The starting design was a 71-residue minibinder lying across the strands of its target, the sensory histidine kinase DcuS from Lachnospiraceae, or possibly one domain of it.

Target sequence: MHDYKNQLSTIQTLLKNGHTDEALSFTQKLTESIAVEMSAINTNHPVVNAVLNQKYRSMQEKHIAVILKVGDLQEICLEEEEIVILLSNLLDNAIRESGKVLKRNGKAVIHLKLECEDHKLIFAVRNPVTEKVEIENDTIKSKRGDHHGIGLLNVKAVVDKYGGDMVLSCDENEFKAVVIL

Starting design: QATLYSTRKGMSDEEIERMVKKYLPIRIDLSKLEPKGKNRIEIEGSGISIYLPEGDKPFSEEDLEAIRKSV

This is the structural model for those sequences.
């Protein structure tokens, strides 16, 4: 929306200078871009929208399917940095693990819930895994010893600030996380 | 034999599982699927969207069944 005046000015200039085919092509590209933006994830919270849409594009590029339930998040009180911490840590882990599953099984689905329920803010993620993870000292450990779990301490700090809870459950097939603030 | 974790000390395994069962599910009414564009399905009236990998292929019953089992 912010740059529509510049886009309209470009169309007007092309028409004014007799470049009708170029103006039509530009208009068609703009119409397609608007349709994509209108189909983008919208939670009524601009920071949440920005992070979710960025991660969704990453999932799309990796051919990971997404089931998404979003509610109206306009009035959540989290700071921008805290939103990034919560969403990025949960989703980057989900994308990484789902990518491994996709390569092995040909399909991977991430479930993501972002809403207010029972007057609480709910962030919930469910993704497939190739192996059960272990969690020690607020750190996720894999059999390879990779440091995937640094983000749990950061997420815990945000959760504790707001008096909320995070719970995790992981078996051999799925990783599940629920954050309630 | 799942690995369980909570940020609150003293939360029992049963409490963790109860919270996951309560808040994690996304209930999809399969009678209300509305395809939107080439890779998106909306569930009418629910705030639920399903985004499949990019492509022009129609949604198959196997795709829907896999999604349903994943919820």
């Amino acid at each position: 929306m912010h740059d529509y005046k510049n886009q309209l000015s470009t169309i007007q200039t092309l028409l004014k200078n007799g470049h009708t085919d170029e103006a039509l092509s530009f208009t068609q590209k703009l119409t397609e871009s608007i349709a994509v933006e209108m189909s983008a994830i919208n939670t009524n919270h601009p920071v949440v929208n920005a992070v979710l849409n960025q991660k969704y594009r990453s999932m799309q590029e990796k051919h990971i399917a997404v089931i998404l339930k979003v509610g109206d998040l306009q009035e959540i009180c989290l700071e921008e940095e805290e939103i990034v911490i919560l969403l990025s840590n949960l989703l980057d882990n989900a994308i990484r693990e789902s990518g491994k599953v996709l390569k092995r099984n040909g399909k991977a689905v991430i479930h993501l819930k972002l809403e207010c329920e029972d007057h609480k803010l709910i962030f919930a993620v469910r993704n497939p895994v190739t192996e059960k993870v272990e969690i020690e000292n607020d750190t996720i450990k894999s059999k390879r010893g990779d440091h995937h779990g640094i983000g749990l301490l950061n997420v815990k700090a945000v959760v504790d600030k707001y008096g909320g809870d995070m719970v995790l459950s992981c078996d051999e097939n799925e990783f599940k996380a629920v954050v309630i603030l | 034999q799942a690995t369980l974790y909570s940020t609150r000390k003293g939360m029992s395994d049963e409490e963790i599982e109860r919270m996951v069962k309560k808040y994690l599910p996304i209930r999809i009414d399969l009678s209300k699927l509305e395809p939107k564009g080439k890779n998106r399905i909306e569930i009418e009236g629910s705030g639920i969207s399903i985004y499949l990998p990019e492509g022009d292929k129609p949604f198959s019953e196997e795709d829907l069944e896999a999604i349903r089992k994943s919820v």

The binder's first strand paired with the target's backbone around L168 and C170, and its third strand with target V66 and L68. Between these pairings, its first helix set Y23 and L24 against a largely hydrophobic target surface including I122, A124, V178 and I180. All structures and effects described here were computed, with each design judged at its predicted interface, and none was measured.

Step 1 combined Y51R and A66F. Y51, in the third strand, had rested against target Y56 and L68, while A66, in the second helix, had no lasting contact. The variant was predicted to bind more avidly than the start and became the best design so far. R51 kept the old contacts and added hydrogen bonds to target Y56 and the backbone of S39, and F66 reached target K107, A108 and V109. The new polar bonds, the added nonpolar contact or both could explain the gain.

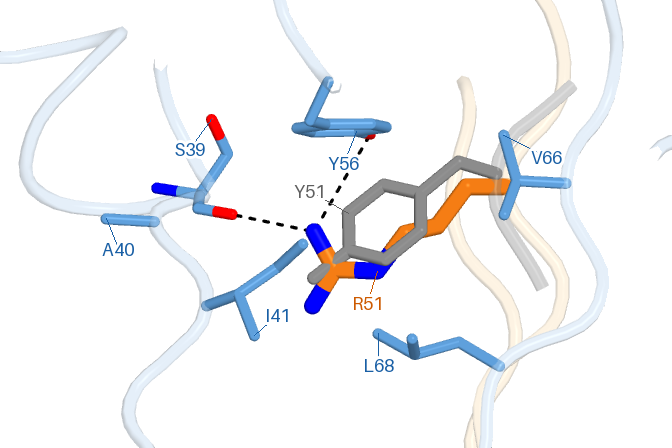
Y51R beside target S39, Y56, V66 and L68, with the old side chain gray, the new one orange and target residues blue. These views use one predicted model apiece and draw its polar contacts as dashes; some don't hold up in repeat predictions, and the text doesn't count them.

Step 2 tried Y23H and D56N. Y23 had lain against target I122, V178 and I180, and loop residue D56 had made no regular contact. With these mutations, the binder was expected to bind worse than the best design so far. H23 kept the same neighbors and N56 stayed clear of the target. A smaller, more polar ring may suit this hydrophobic patch less well, though its effect was not isolated.

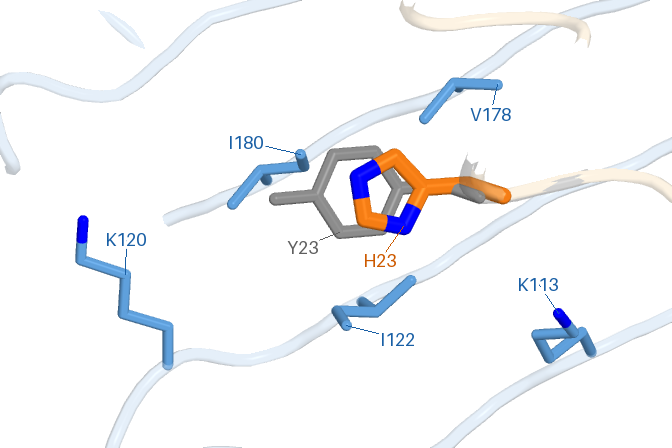
Y23H with target K113, I122, V178 and I180.

Step 3 introduced V20L and I26F. V20, in the first helix, had touched target K176, and loop residue I26 had sat against target I67, K69 and K113. The pair was predicted to be detrimental to binding. L20 additionally reached target V167, S169 and V178, and F26 reached H111 and L112, but the backbone hydrogen bond from binder G47 to target V70 disappeared. The extra bulk may have disturbed the nearby strand pairing.

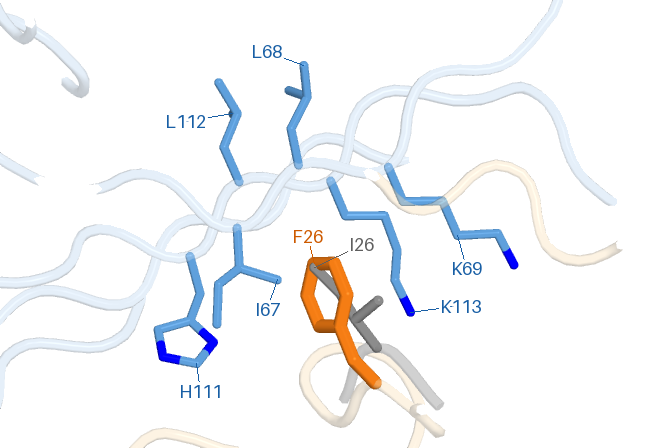
I26F with target I67, K69, H111, L112 and K113.

Step 4 made L52G and G55P in the loop after the third strand. L52 had only grazed target A65, and G55 had no lasting contact. The variant was expected to bind more avidly than the best design so far, and it took that place. Neither new residue did more than brush the target, but binder P53 gained a backbone hydrogen bond to target H63 while leaving I64 and A65. Binder I67, in the second helix, also settled against target A65 and I67. Since glycine frees the backbone and proline restricts it, the benefit probably came from a reshaped loop. Later steps all built on this design.

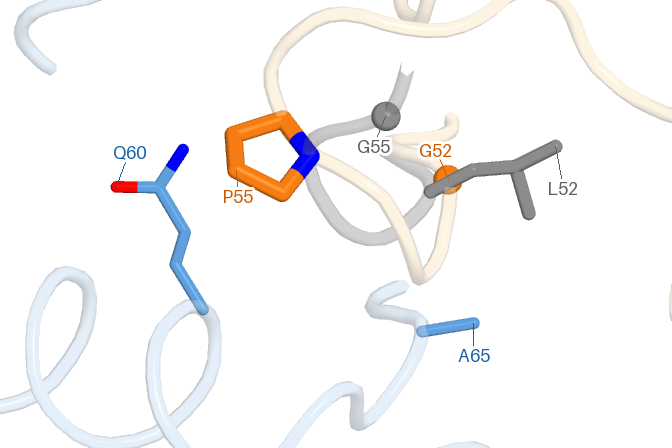
L52G and G55P with target Q60 and A65.

Step 5 paired I16L with I50Y. I16, in the first helix, had touched target V167, and I50, in the third strand, target I67. The resulting binder was modelled as binding worse than the best design so far. L16 kept its contact and Y50 added target A65, but binder M11 lost target V167 and binder V20 lost target K176. The salt bridge to target K107 passed from binder D63 to E62. The new shapes may have unsettled neighboring side chains.

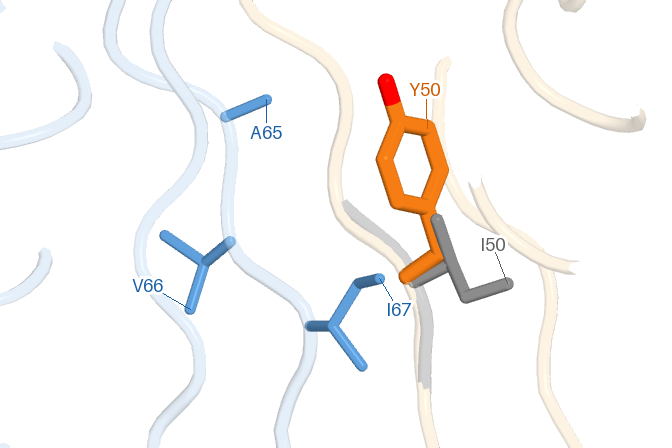
I50Y with target A65, V66 and I67.

Step 6 tested Q1S and L24K. Q1 had hydrogen-bonded through its backbone to target K132, and L24 had nestled among target A124, R126, K176 and V178. Together the mutations were predicted to be strongly detrimental. S1 kept its bond. K24 lost the leucine's packing and put a positive charge near target R126, and although it bonded to target K113, binder Y23, P25 and I26 all lost their hold on that residue. Charge repulsion and lost hydrophobic contact at position 24 were the likeliest causes.

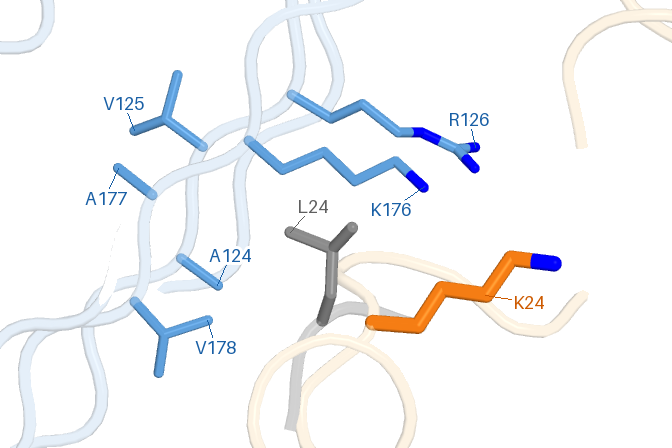
L24K with target A124, R126, K176 and V178.

Step 7 brought in P53D and I67V. Loop residue P53 had leaned on and hydrogen-bonded to target H63, and binder I67 had met target A65 and I67. Binding was expected to be less avid than for the best design so far. D53 kept the H63 contacts and added target A65, but V67 scarcely reached the target. Binder F66 also lost target A108, and binder S70 lost a hydrogen bond to target H111, suggesting that the shorter side chain left the second helix less well seated.

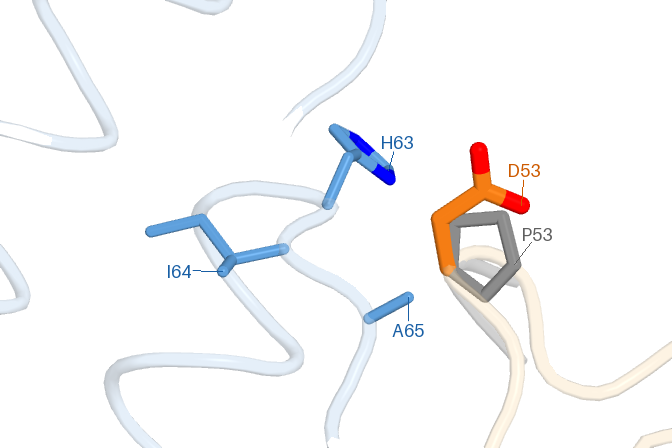
P53D with target H63, I64 and A65.

Step 8 combined E54L and F66Y. Loop residue E54 had touched and hydrogen-bonded to target H63, and F66 had covered target K107, A108 and V109. With both mutations in place, the binder was predicted to bind far worse. L54 still touched H63 but could not form the side-chain bond, and Y66 lost A108. Binder P53 lost its own bond to H63, and binder I67 came away from the target. Both the loop and the helix appeared to loosen, and either mutation could have been responsible.

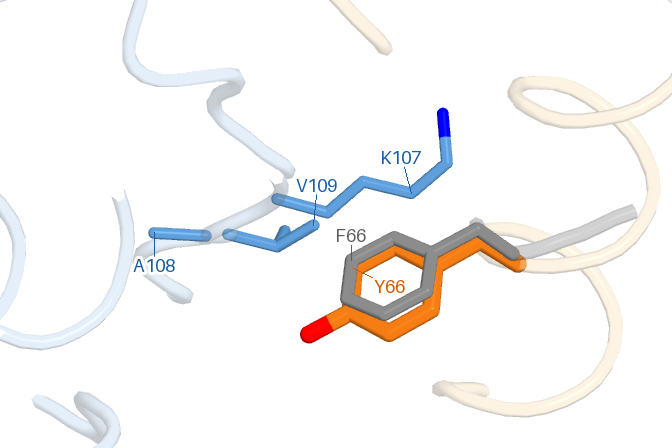
F66Y with target K107, A108 and V109.

Step 9 tried L24F and R51Y, the latter restoring the starting residue. L24 had fitted among target A124, R126, K176 and V178, while R51 had touched target Y56 and bonded to the backbone of S39. The combination was computed to be detrimental. F24 shifted toward target H111 and V125, giving up K176 and V178. Y51 lay against target Y56, V66 and L68 without the S39 bond, and binder R40 lost its bond to the backbone of target M38. The ring at position 24 may have fitted less well than leucine, though the lost bonds could also have mattered.

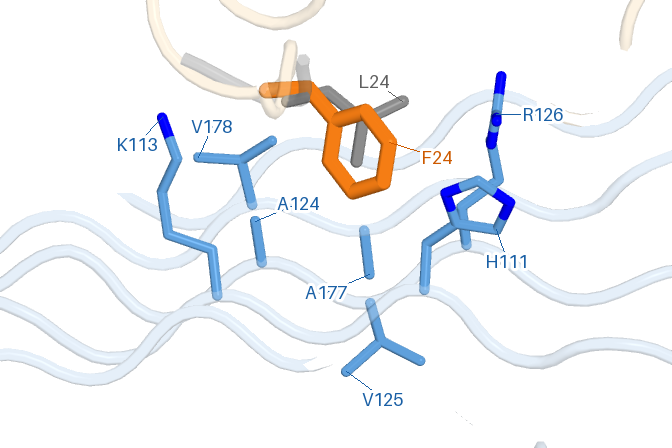
L24F with target H111, A124, V125, R126 and V178.

Step 10 revisited V20L, now with N39H. V20 had touched target K176, and loop residue N39 had only brushed target Q60. The variant was expected to bind much less avidly than the best design so far. L20 again spread to target V167, S169 and V178, H39 made no lasting contact, and binder I67 lost target A65. Crowding by the leucine was possible, but these contacts did not explain so large a drop.

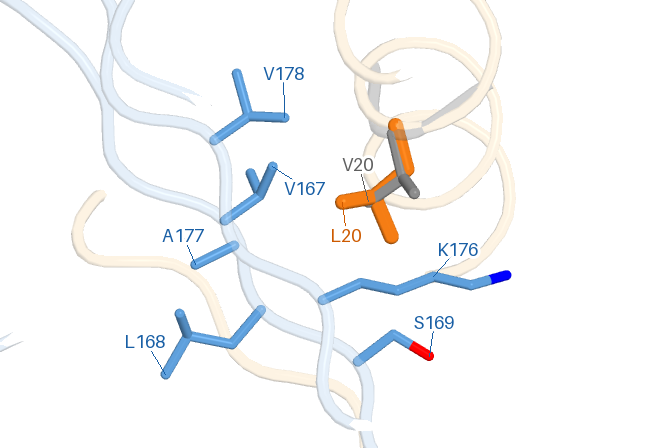
V20L with target V167, S169, K176 and V178.

Step 11 placed L4Y and S6M in the first strand. L4 had rested on target S169, and S6 had been in marginal contact with target M166 and V167. This binder was predicted to bind worse than the best design so far. Y4 found no new partner, while M6 lay against target D165 and V167 and binder M11 lost V167. The new methionine may simply have displaced an existing contact.

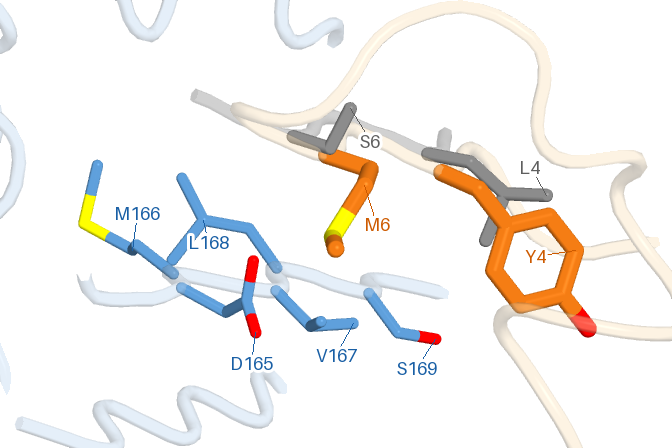
S6M and L4Y with target D165, M166, V167 and S169.

Step 12 made Y5L and R51F. Y5, in the first strand, had lain among target I135, D138, L152 and L168 and hydrogen-bonded to D138. R51 had touched target Y56 and bonded to the backbone of S39. The pair was modelled as roughly neutral and was not carried forward. L5 contacted target I135, I140 and L168, and F51 contacted target I41, Y56, V66 and L68. Both lost their side-chain hydrogen bonds but kept their backbone pairing. Hydrophobic contact may have made up for the bonds, or one mutation may have offset the other.

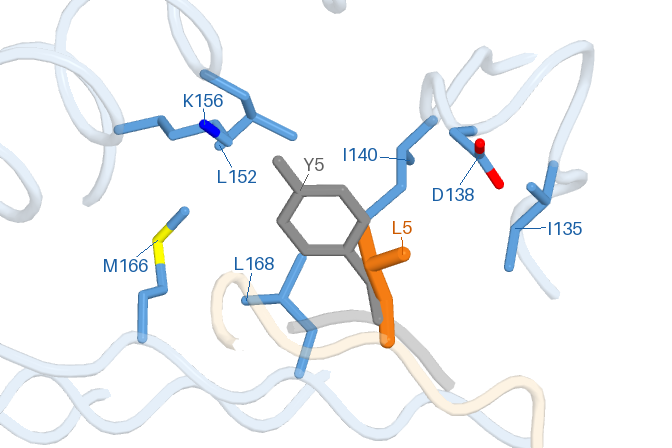
Y5L with target I135, D138, I140, L152 and L168.

Step 13 tested Y5W and S49P. Y5 had occupied the site between target I135, D138, L152 and L168, and S49, in the third strand, had paired with the backbone of target L68. Predicted binding was far less avid than for the best design so far. W5 kept the tyrosine's contacts, including the D138 bond, and added target M166. P49 lost the L68 pairing, and binder G47 lost its bond to target V70. Proline has no backbone NH to donate, so a broken strand pairing was the probable cause.

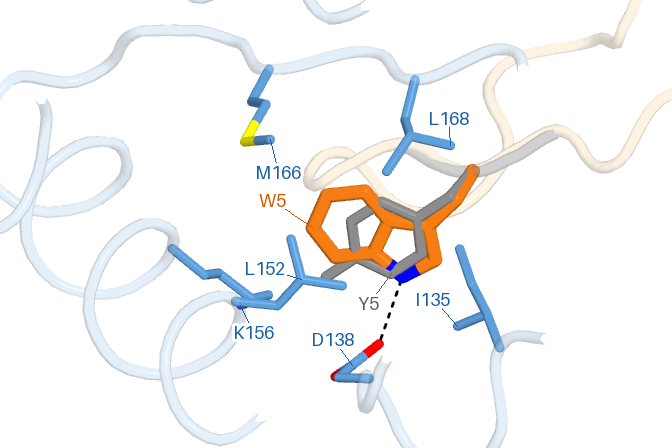
Y5W with target I135, D138, L152, M166 and L168.

Step 14 introduced the loop mutations A2Y and P55V. A2 had touched target D171, and P55 had skimmed target Q60. With these in place, the binder was expected to bind worse. Y2 reached only D171, and V55 made fuller contact with Q60. However, binder Q1 lost its bond to target K132, binder I67 lost target A65, and binder S70 lost a bond to target H111. Removing the proline may have relaxed the loop that helped position the second helix.

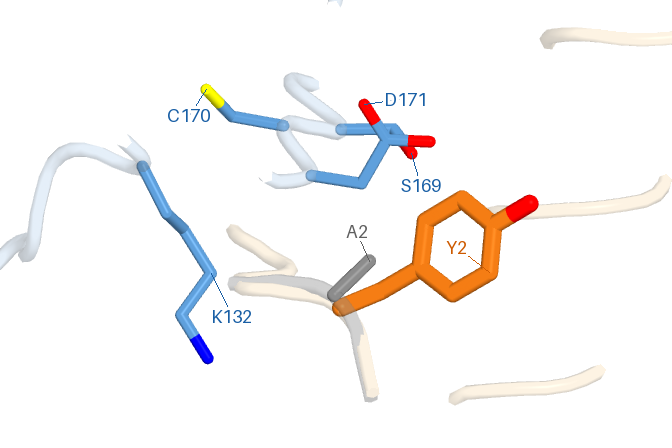
A2Y with target K132, S169, C170 and D171.

Step 15 paired T7M with I26M. T7, just past the first strand, had touched target K156 and M166 and used its hydroxyl to bond to the M166 backbone. I26 had sat against target I67, L68, K69 and K113. The mutations were predicted to be detrimental. M7 added target V159, D160 and D165 but lacked the hydroxyl bond, and M26 added target H111 and L112. The bond from binder G47 to target V70 vanished, as it had with F26, and binder M11 and L24 lost target V167 and V178, respectively. Wider contact apparently did not repay these losses.

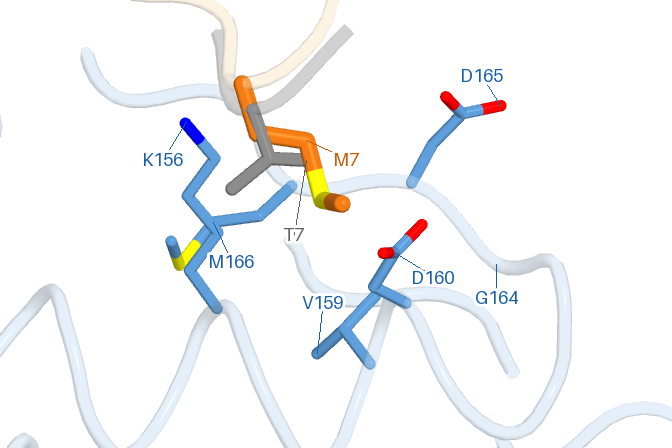
T7M with target K156, V159, D160, D165 and M166.

The best design overall was the one from step 4, carrying Y51R, L52G, G55P and A66F. It had a confidently modelled interface and was predicted to bind far better than the start.

Final design: QATLYSTRKGMSDEEIERMVKKYLPIRIDLSKLEPKGKNRIEIEGSGISIRGPEPDKPFSEEDLEFIRKSV

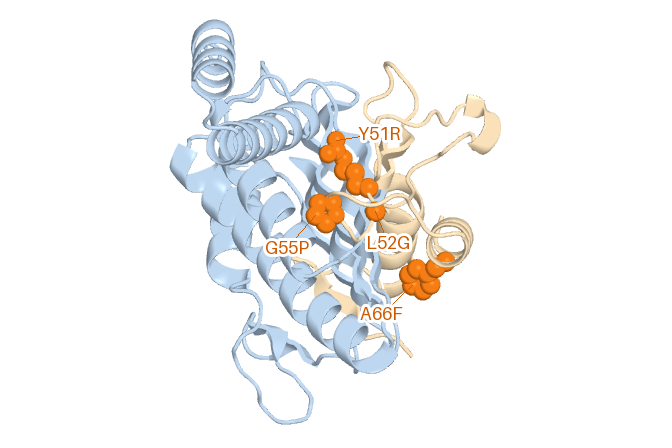
The final complex, with the target pale blue, the binder pale orange and side chains that differ from the start as orange spheres.

Because mutations came in pairs, preferences at single positions remain inferences. The predictions favored intact backbone pairing on both sides of the site, with binder T3, Y5 and T7 along target C170, L168 and M166, and binder G47, S49 and R51 along target V70, L68 and V66. In between, they favored tyrosine at binder position 23, leucine at 24, and compact branched side chains at 20 and 26. Around the edges, the favored design had a hydroxyl at 7, glycine at 52, proline at 55, glutamate at 54 for target H63, phenylalanine at 66 over target V109, and isoleucine at 67. Positions 5 and 51 seemed more flexible, accepting leucine and phenylalanine together.

The changes the predictions argued against most were a positive charge at binder position 24 beside target R126, proline within the paired third strand, and the combined E54L and F66Y and combined V20L and N39H changes. Larger side chains at 20 and 26 touched more of the target but appeared only in designs predicted to bind worse, so added contact was a poor guide, especially when it came with the loss of existing hydrogen bonds or packing.